The binder, a 67-residue helical minibinder, covers a broad surface of an HMG box domain-containing protein from Boreoeutheria. That surface includes a lysine-rich N-terminal stretch, a proline-rich loop and helical faces bearing nonpolar side chains. All structures and all changes in binding described here are computed, and none has been checked by experiment.

Target sequence: MDKGDPKKPRGKMSSYAFFVQTCREEHKKKHPDASVNFSEFSKKCSERWKTMSAKEKGKFEDMAKADKAHYEREMKTWRQKKKFKDPNAPKRPPLAFFLFCSEYCPKIKGEHPGLSIGDVAKKLGEMWNNTAADDKQPYEKKAAKLKEKYERDIAAY

Starting binder sequence: SDEAMDMLRELLEEIKDLNEEQVDAGVDHAIEMMKSDEASDEEKEEYLMEAAMLYAKYYEFQKKKQQ

Here is the predicted structure of the unmutated complex.
Amino acid sequence: MDKGDPKKPRGKMSSYAFFVQTCREEHKKKHPDASVNFSEFSKKCSERWKTMSAKEKGKFEDMAKADKAHYEREMKTWRQKKKFKDPNAPKRPPLAFFLFCSEYCPKIKGEHPGLSIGDVAKKLGEMWNNTAADDKQPYEKKAAKLKEKYERDIAAY
Amino acid sequence: SDEAMDMLRELLEEIKDLNEEQVDAGVDHAIEMMKSDEASDEEKEEYLMEAAMLYAKYYEFQKKKQQ
């Protein structure tokens, strides 16, 4: 499990994310065997959040603030440990998805320069999900070749 | 970067077991991180890839609802 490379800390949670987590735990306790209609559940969470007072929301805002502080401390430590990594070690091979995004991200930005970074991400995900398996195959083959090269480079390292 | 590839590989395994609500929350989180003034350009690019991967899963759920 421990591979010598420190794990990058996970990003911080929003106050709404903490609220949704609490709502899910409450629902699970009341209906432990019930399946969840996620669309209806999400709508109920959103409606409840909108009606909550600033005082009630404050609990979750405090959680988000503490999570942000914890994340920042862990990131500082992780960045320091990262500095001791061998710069000549072979680089990890890319995933097929990474190769796809690397190709299409600049095209989307060029064709739609007004899109937010979030809309660019949405478009990339939509495109990948709509890409048929045969059209994904070039990316899978390239990723596999780069993985084979990586394995040879590691063996020689 | 190696760290970005490690993160994406981990996400690829996690995403298999996520439900729609978890995917929704993950997308919202990644977008919030991309907008953060504290994130470096490299970190924002990593969150972009994370958000894109989660969006691909989100559309998978939406397709099932249309069937």
């Amino acid at each position: 499990m421990d591979k010598g490379d420190p794990k990058k800390p996970r990003g911080k949670m929003s106050s709404y994310a903490f609220f949704v987590q609490t709502c899910r735990e409450e629902h699970k306790k009341k209906h432990p065997d019930a399946s969840v209609n996620f669309s209806e559940f999400s709508k109920k969470c959103s409606e409840r959040w909108k009606t909550m007072s600033a005082k009630e929301k404050g609990k979750f805002e405090d959680m988000a603030k503490a999570d942000k502080a914890h994340y920042e401390r862990e990131m500082k430590t992780w960045r320091q440990k990262k500095k001791f990594k061998d710069p000549n070690a072979p680089k990890r091979p890319p995933l097929a998805f990474f190769l796809f995004c690397s190709e299409y991200c600049p095209k989307i930005k060029g064709e739609h320069p007004g899109l937010s970074i979030g809309d660019v991400a949405k478009k990339l995900g939509e495109m990948w999900n709509n890409t048929a398996a045969d059209d994904k195959q070039p990316y899978e083959k390239k990723a596999a070749k780069l993985k084979e090269k990586y394995e040879r480079d590691i063996a020689a390292y | 970067s190696d760290e970005a590839m490690d993160m994406l590989r981990e996400l690829l395994e996690e995403i298999k077991d996520l439900n729609e609500e978890q995917v929704d929350a993950g997308v919202d989180h990644a977008i919030e991180m991309m907008k953060s003034d504290e994130a470096s350009d490299e970190e924002k690019e990593e969150y972009l890839m994370e958000a894109a991967m989660l969006y691909a899963k989100y559309y998978e759920f939406q397709k099932k609802k249309q069937q």

The starting design is the first lead. Substitutions are always in the binder, and each variant is made from and compared with the current lead.

## Variant 1

Arg9Tyr, in helix 1, replaces an arginine that touches target Leu95 and hydrogen-bonds to the Pro93 backbone. In helix 3, Ala56Asn and Tyr59Phe alter residues lying against target Gly125 and against Lys122, Glu126 and Asn129, respectively. The variant ranks lower. All three positions keep their partners, and Asn56 adds hydrogen bonding to target Asn129, so the contacts leave the decline unexplained.

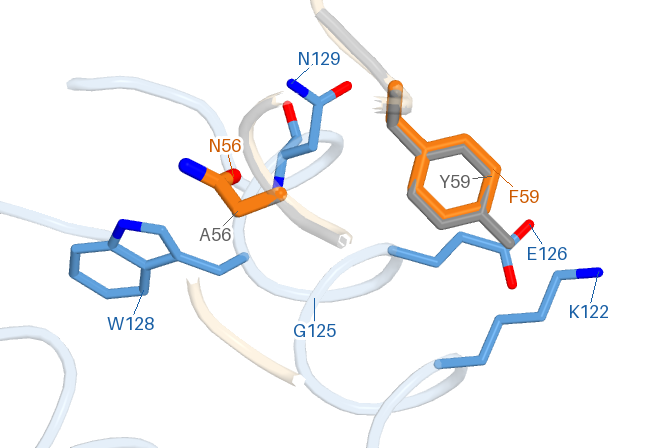
Tyr59Phe and Ala56Asn near target Lys122, Gly125 and Asn129, with old side chains gray, new ones orange and target residues blue. The close-ups each come from a single predicted structure, whose polar contacts are dashed; the text goes by what most predictions agree on, which may be fewer bonds.

## Variant 2

Asp2Glu lengthens a helix 1 residue that forms salt bridges with target Lys85 and Arg92. Leu48Phe enlarges a helix 3 residue resting on target Ile117, Val120 and Ala121. Predicted affinity decreases. Phe48 additionally reaches target Cys105 and Leu124, but Glu2 loses every contact with Arg92, which may outweigh the extra packing.

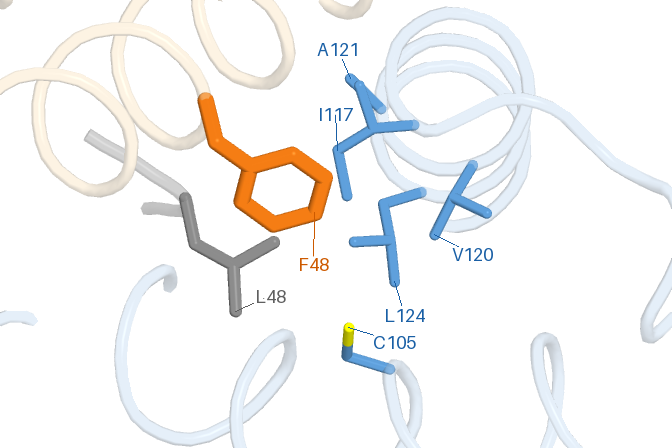
Leu48Phe with target Cys105, Ile117, Val120, Ala121 and Leu124.

## Variant 3

Glu32Lys reverses a helix 2 charge beside target Ser14, while Glu46Asp shortens a helix 3 side chain paired with target Lys8. This is a much poorer predicted binder, with no reliable binding geometry. Added positive charge may suit this basic region badly, and aspartate may fall short of Lys8.

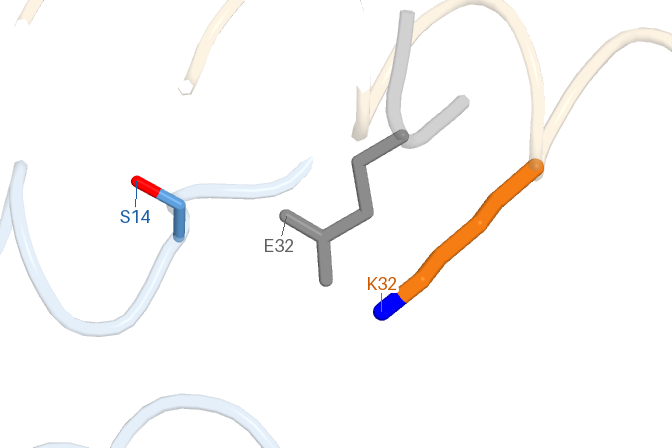
Glu32Lys beside target Ser14.

## Variant 4

Met5Leu, Met33Val and Tyr55Leu change one residue in each helix. The originals contact target Pro94 and Phe98, Gly11 and Lys12, and Ala121 and Lys122, respectively. The variant is far inferior by the score, and its placement is uncertain. Shorter, branched side chains may fit these surfaces less well, though no single substitution can be blamed.

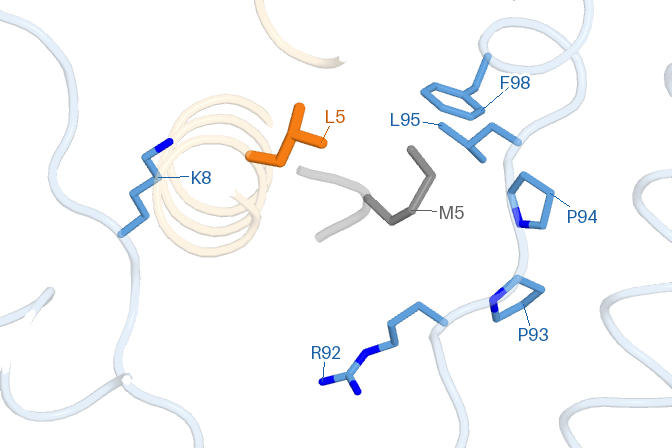
Met5Leu near target Pro94 and Phe98, overlaid on the lead's pose.

## Variant 5

Asp2Asn neutralizes the helix 1 partner of target Lys85 and Arg92, and Leu48Tyr replaces the helix 3 leucine on target Ile117, Val120 and Ala121. Predicted affinity decreases sharply, and no dependable complex emerges. Asparagine cannot form the salt bridges, and the tyrosine hydroxyl may be costly to bury among nonpolar groups.

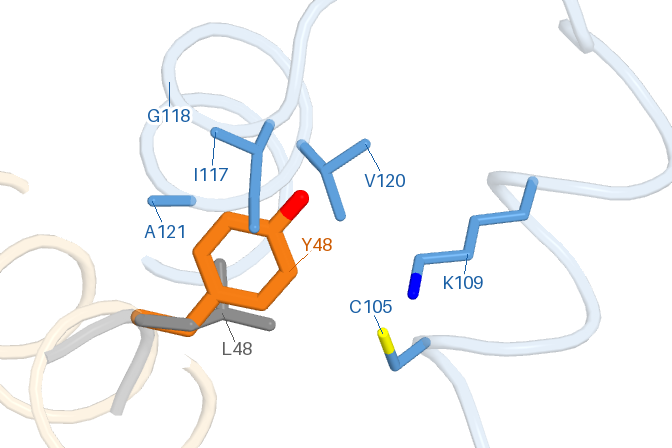
Leu48Tyr near target Ile117, Val120 and Ala121, overlaid on the lead's pose.

## Variant 6

In helix 1, Leu8Asn changes a residue that grazes target Leu95 and Phe98, and Glu14Tyr removes the acid paired with target Arg10. The variant ranks much lower and cannot be placed with confidence. Besides the lost charge pair, a polar residue at position 8 may disturb the binder's own packing.

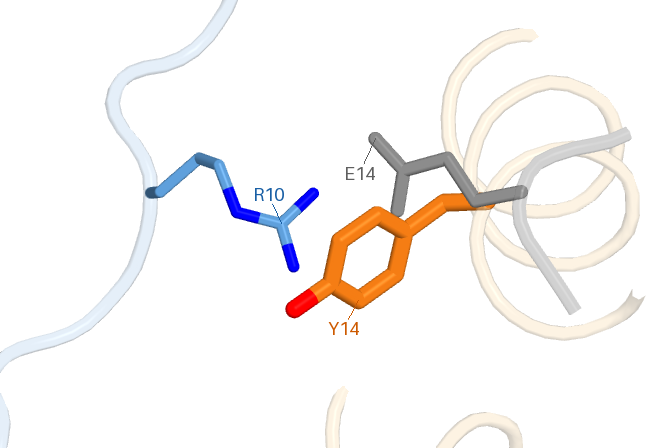
Glu14Tyr beside target Arg10, overlaid on the lead's pose.

## Variant 7

Glu3Ser shortens a helix 1 residue that lies on target Trp78 and pairs with Lys82. Tyr59Asp replaces the helix 3 ring spanning target Lys122, Glu126 and Asn129. The result is a poorer predicted binder. Ser3 only brushes target Lys8, and Asp59 retains just Asn129, now with a hydrogen bond. Both small residues probably give up useful contact area.

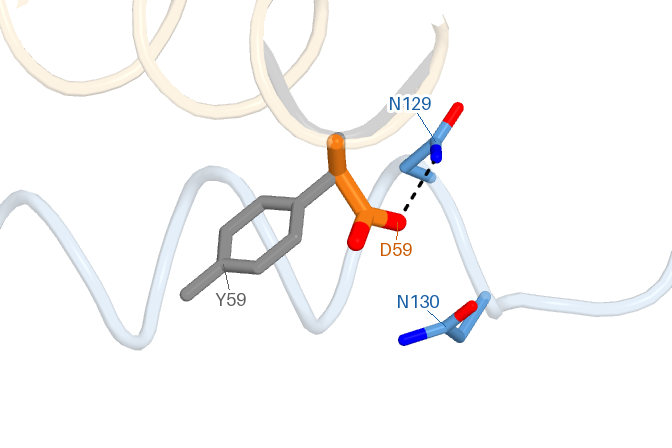
Tyr59Asp with target Asn129 and Asn130.

## Variant 8

Arg9Tyr again replaces the helix 1 residue on target Pro93 and Leu95. In helix 2, Ile31Leu alters a residue in marginal contact with target Gly118, and Glu32Ile one beside target Ser14. Predicted affinity increases, and this variant becomes the current lead.

Tyr9 keeps the arginine's contacts and adds target Arg92. Leu31 settles against target Phe38 and Gly118, while Ile32 meets Ala17, Val20, Gln21 and Phe38. Because Tyr9 also appears in the lower-ranked variant 1, the new hydrophobic packing from helix 2 is the likelier explanation, though it is not tested alone.

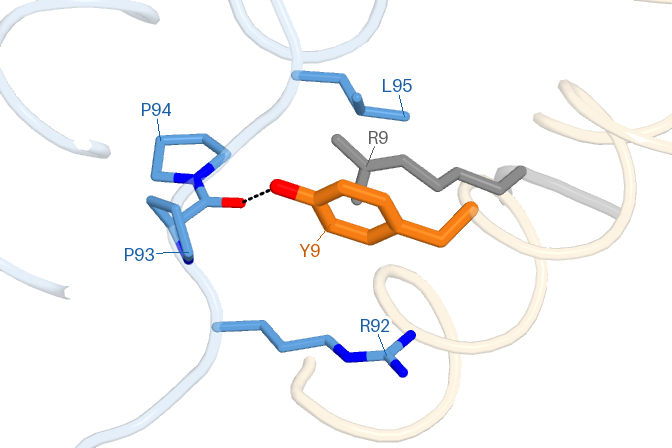
Arg9Tyr with target Arg92, Pro93, Pro94 and Leu95.

## Variant 9

Met33Lys changes a helix 2 residue on target Gly11 and Met13, and Met49Lys a helix 3 residue on target Phe98 and Cys101. By the score, the variant is greatly inferior. The binder shifts, with Lys33 hydrogen-bonding to target His70 and Lys49 keeping only Phe98. These largely nonpolar sites probably cannot compensate for burying a charge.

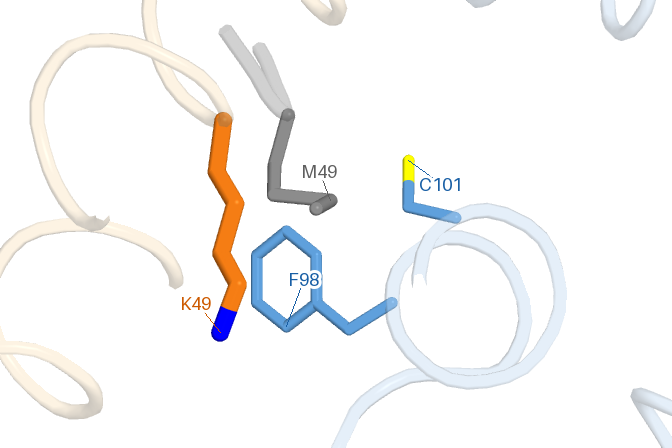
Met49Lys with target Phe98 and Cys101.

## Variant 10

Met5Ile alters the helix 1 residue covering target Pro93, Pro94, Leu95 and Phe98, and Ala56Gln the helix 3 residue facing target Gly125. Predicted affinity is essentially unchanged, so the lead is retained. Ile5 touches only target Arg92 and Pro94, while Gln56 reaches Trp128. Losses and gains may cancel.

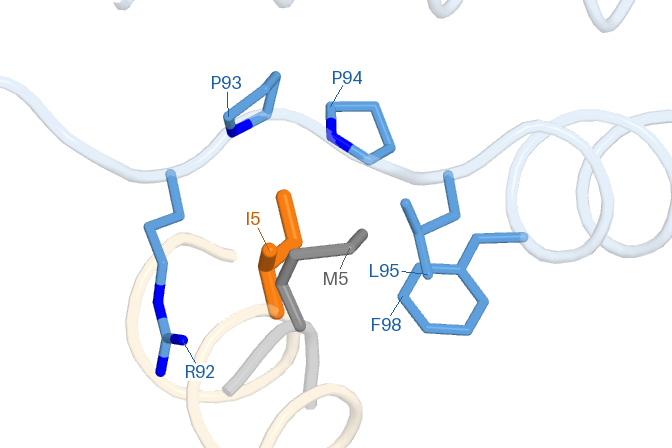
Met5Ile beside target Arg92 to Leu95 and Phe98.

## Variant 11

Leu8Met changes a helix 1 residue now against target Phe98, and Leu48Lys the helix 3 residue on target Ile117 and Ala121. The variant ranks far lower. The binder moves, and although Met8 keeps its contact, Lys48 lies close to target Lys109. Charge repulsion at the edge of a hydrophobic patch is a plausible cause.

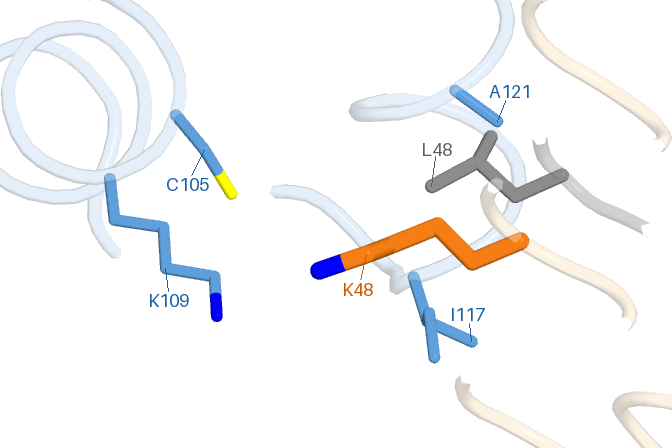
Leu48Lys with target Cys105, Lys109, Ile117 and Ala121.

## Variant 12

Ser36Asp replaces a residue in the loop after helix 2 that scarcely reaches target Ser14. Leu48Phe enlarges the helix 3 residue on target Ile117 and Ala121. This is a better predicted binder, and both substitutions enter the current lead.

Asp36 hydrogen-bonds to the side chain and backbone of target Ser14, and Phe48 extends to Cys105, Val120 and Leu124. An anchored loop and a better-filled hydrophobic patch may both contribute. Phe48 makes the same contacts in variant 2, so that earlier decline may reflect Asp2Glu or the different background.

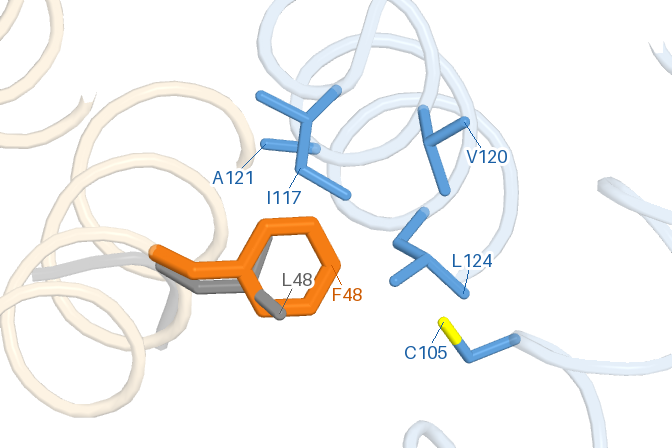
Leu48Phe among target Cys105, Ile117, Val120, Ala121 and Leu124.

## Variant 13

Ile32Leu alters the helix 2 residue on target Ala17, Val20, Gln21 and Phe38. Tyr47Lys replaces a helix 3 ring that lies along target Arg10 and hydrogen-bonds to the Gly11 backbone. Predicted affinity decreases. Leu32 touches only target Tyr16, and Lys47 makes just a hydrogen bond to the Arg10 backbone. Side-chain shape may matter at position 32, and the lost ring packing may add to the cost.

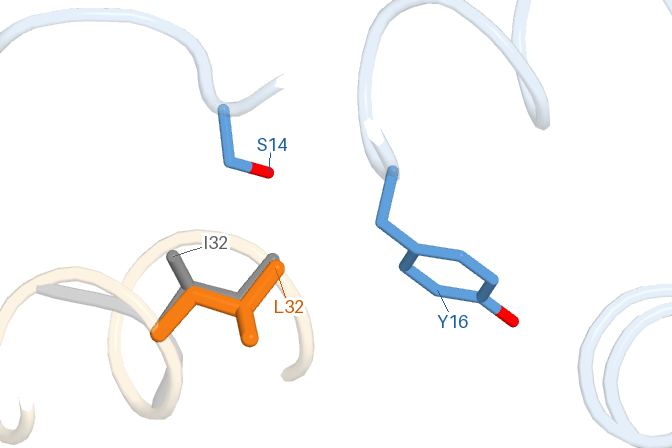
Ile32Leu with target Ser14 and Tyr16.

## Variant 14

Glu38Asn changes a loop residue touching target Ser14, and Tyr47Leu the helix 3 residue on target Arg10 and Gly11. The variant is inferior by the score. Neither new residue holds a stable contact with the target, which suggests a weaker grip on its N-terminal stretch.

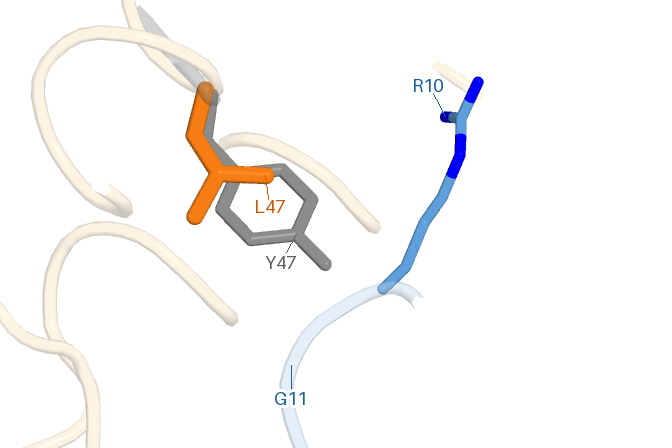
Tyr47Leu near target Arg10 and Gly11.

## Variant 15

Lys35Glu reverses a helix 2 charge just within reach of target Ser42, and Glu38Asp shortens the loop residue on target Ser14. The variant ranks about level with the lead and is not carried forward. Asp38 keeps its contact, while Glu35 meets target Phe38 and hydrogen-bonds to Ser42. These additions may gain little over interaction with water.

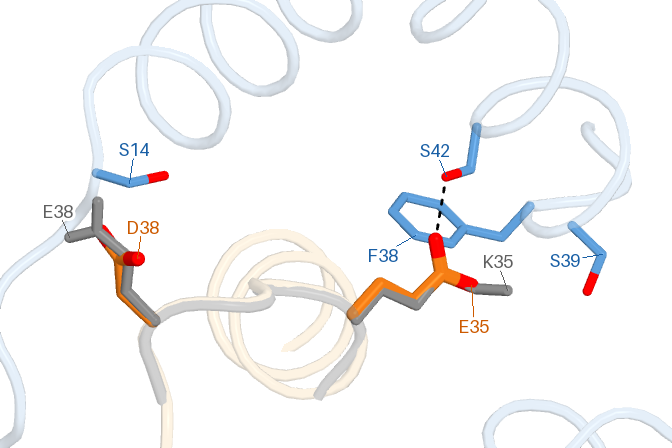
Lys35Glu and Glu38Asp with target Ser14, Phe38, Ser39 and Ser42.

## Variant 16

Leu31Val shortens the helix 2 residue on target Phe38 and Gly118, and Glu38Arg reverses the loop charge beside target Ser14. Ala51Val enlarges a helix 3 residue that skims target Ala121. Predicted affinity decreases steeply, leaving no trustworthy pose. Lost packing, repulsion near target Lys12 and crowding are all possible causes.

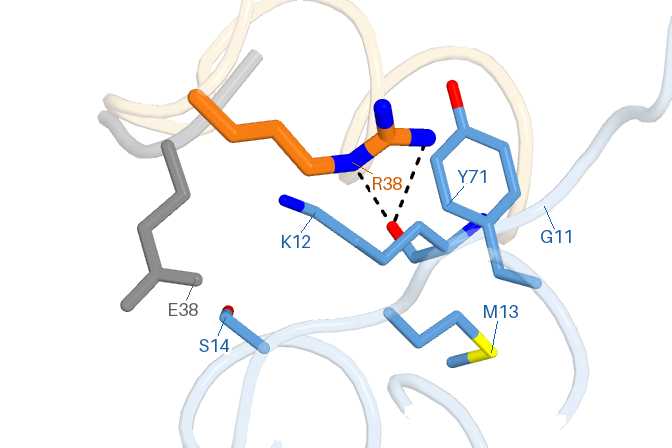
Glu38Arg near target Lys12, Met13 and Ser14.

## Variant 17

Phe48Gln and Tyr59Glu replace two helix 3 rings, the first on the target patch around Ile117 and Leu124, the second across target Lys122, Glu126 and Asn129. The variant is a far poorer predicted binder, without a well-defined position on the target. Glutamine probably suits the nonpolar patch badly, and Glu59 may be repelled by target Glu126.

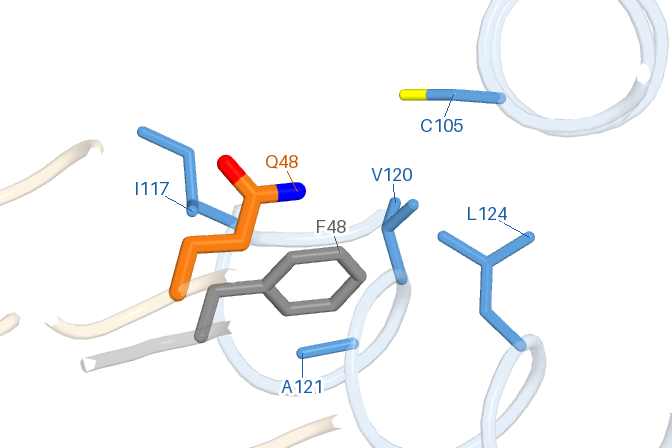
Phe48Gln with target Cys105, Ile117, Val120, Ala121 and Leu124.

## The best design

Variant 12 is the best overall, carrying Arg9Tyr, Ile31Leu, Glu32Ile, Ser36Asp and Leu48Phe. It ranks far higher than the starting design, and its interface is predicted with confidence.

Final binder sequence: SDEAMDMLYELLEEIKDLNEEQVDAGVDHALIMMKDDEASDEEKEEYFMEAAMLYAKYYEFQKKKQQ

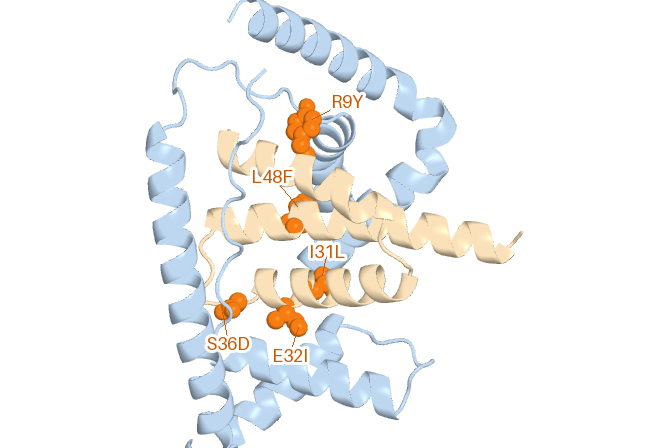
The final complex, with the target pale blue, the binder pale orange and the side chains that differ from the start as orange spheres.

## What the predictions favor

Substitutions are always tested in groups, so preferences at single positions remain inferences. The predictions favor a hydrophobic helix 3, with Phe48 on the target patch from Cys105 to Leu124 and Met49 against target Phe97, Phe98 and Cys101. Tyrosines at binder positions 47, 55 and 59 provide broad packing around this center. On helix 2, the favored pair is Leu31 and Ile32, both against target Phe38.

Along the target's proline-rich loop, the best design uses Met5 and Tyr9, although Ile5 is tolerated alongside Gln56. Acidic binder residues suit the basic surroundings: Asp2, Glu3 and Glu14 pair with target Lys91, Lys82 and Lys7, while Asp36 hydrogen-bonds to target Ser14.

The predictions argue against polar or charged side chains at binder positions 8, 48 and 49, and against shrinking the tyrosines at 47, 55 and 59. New positive charge is also best avoided, since every variant that introduces a lysine or arginine ranks lower than its lead.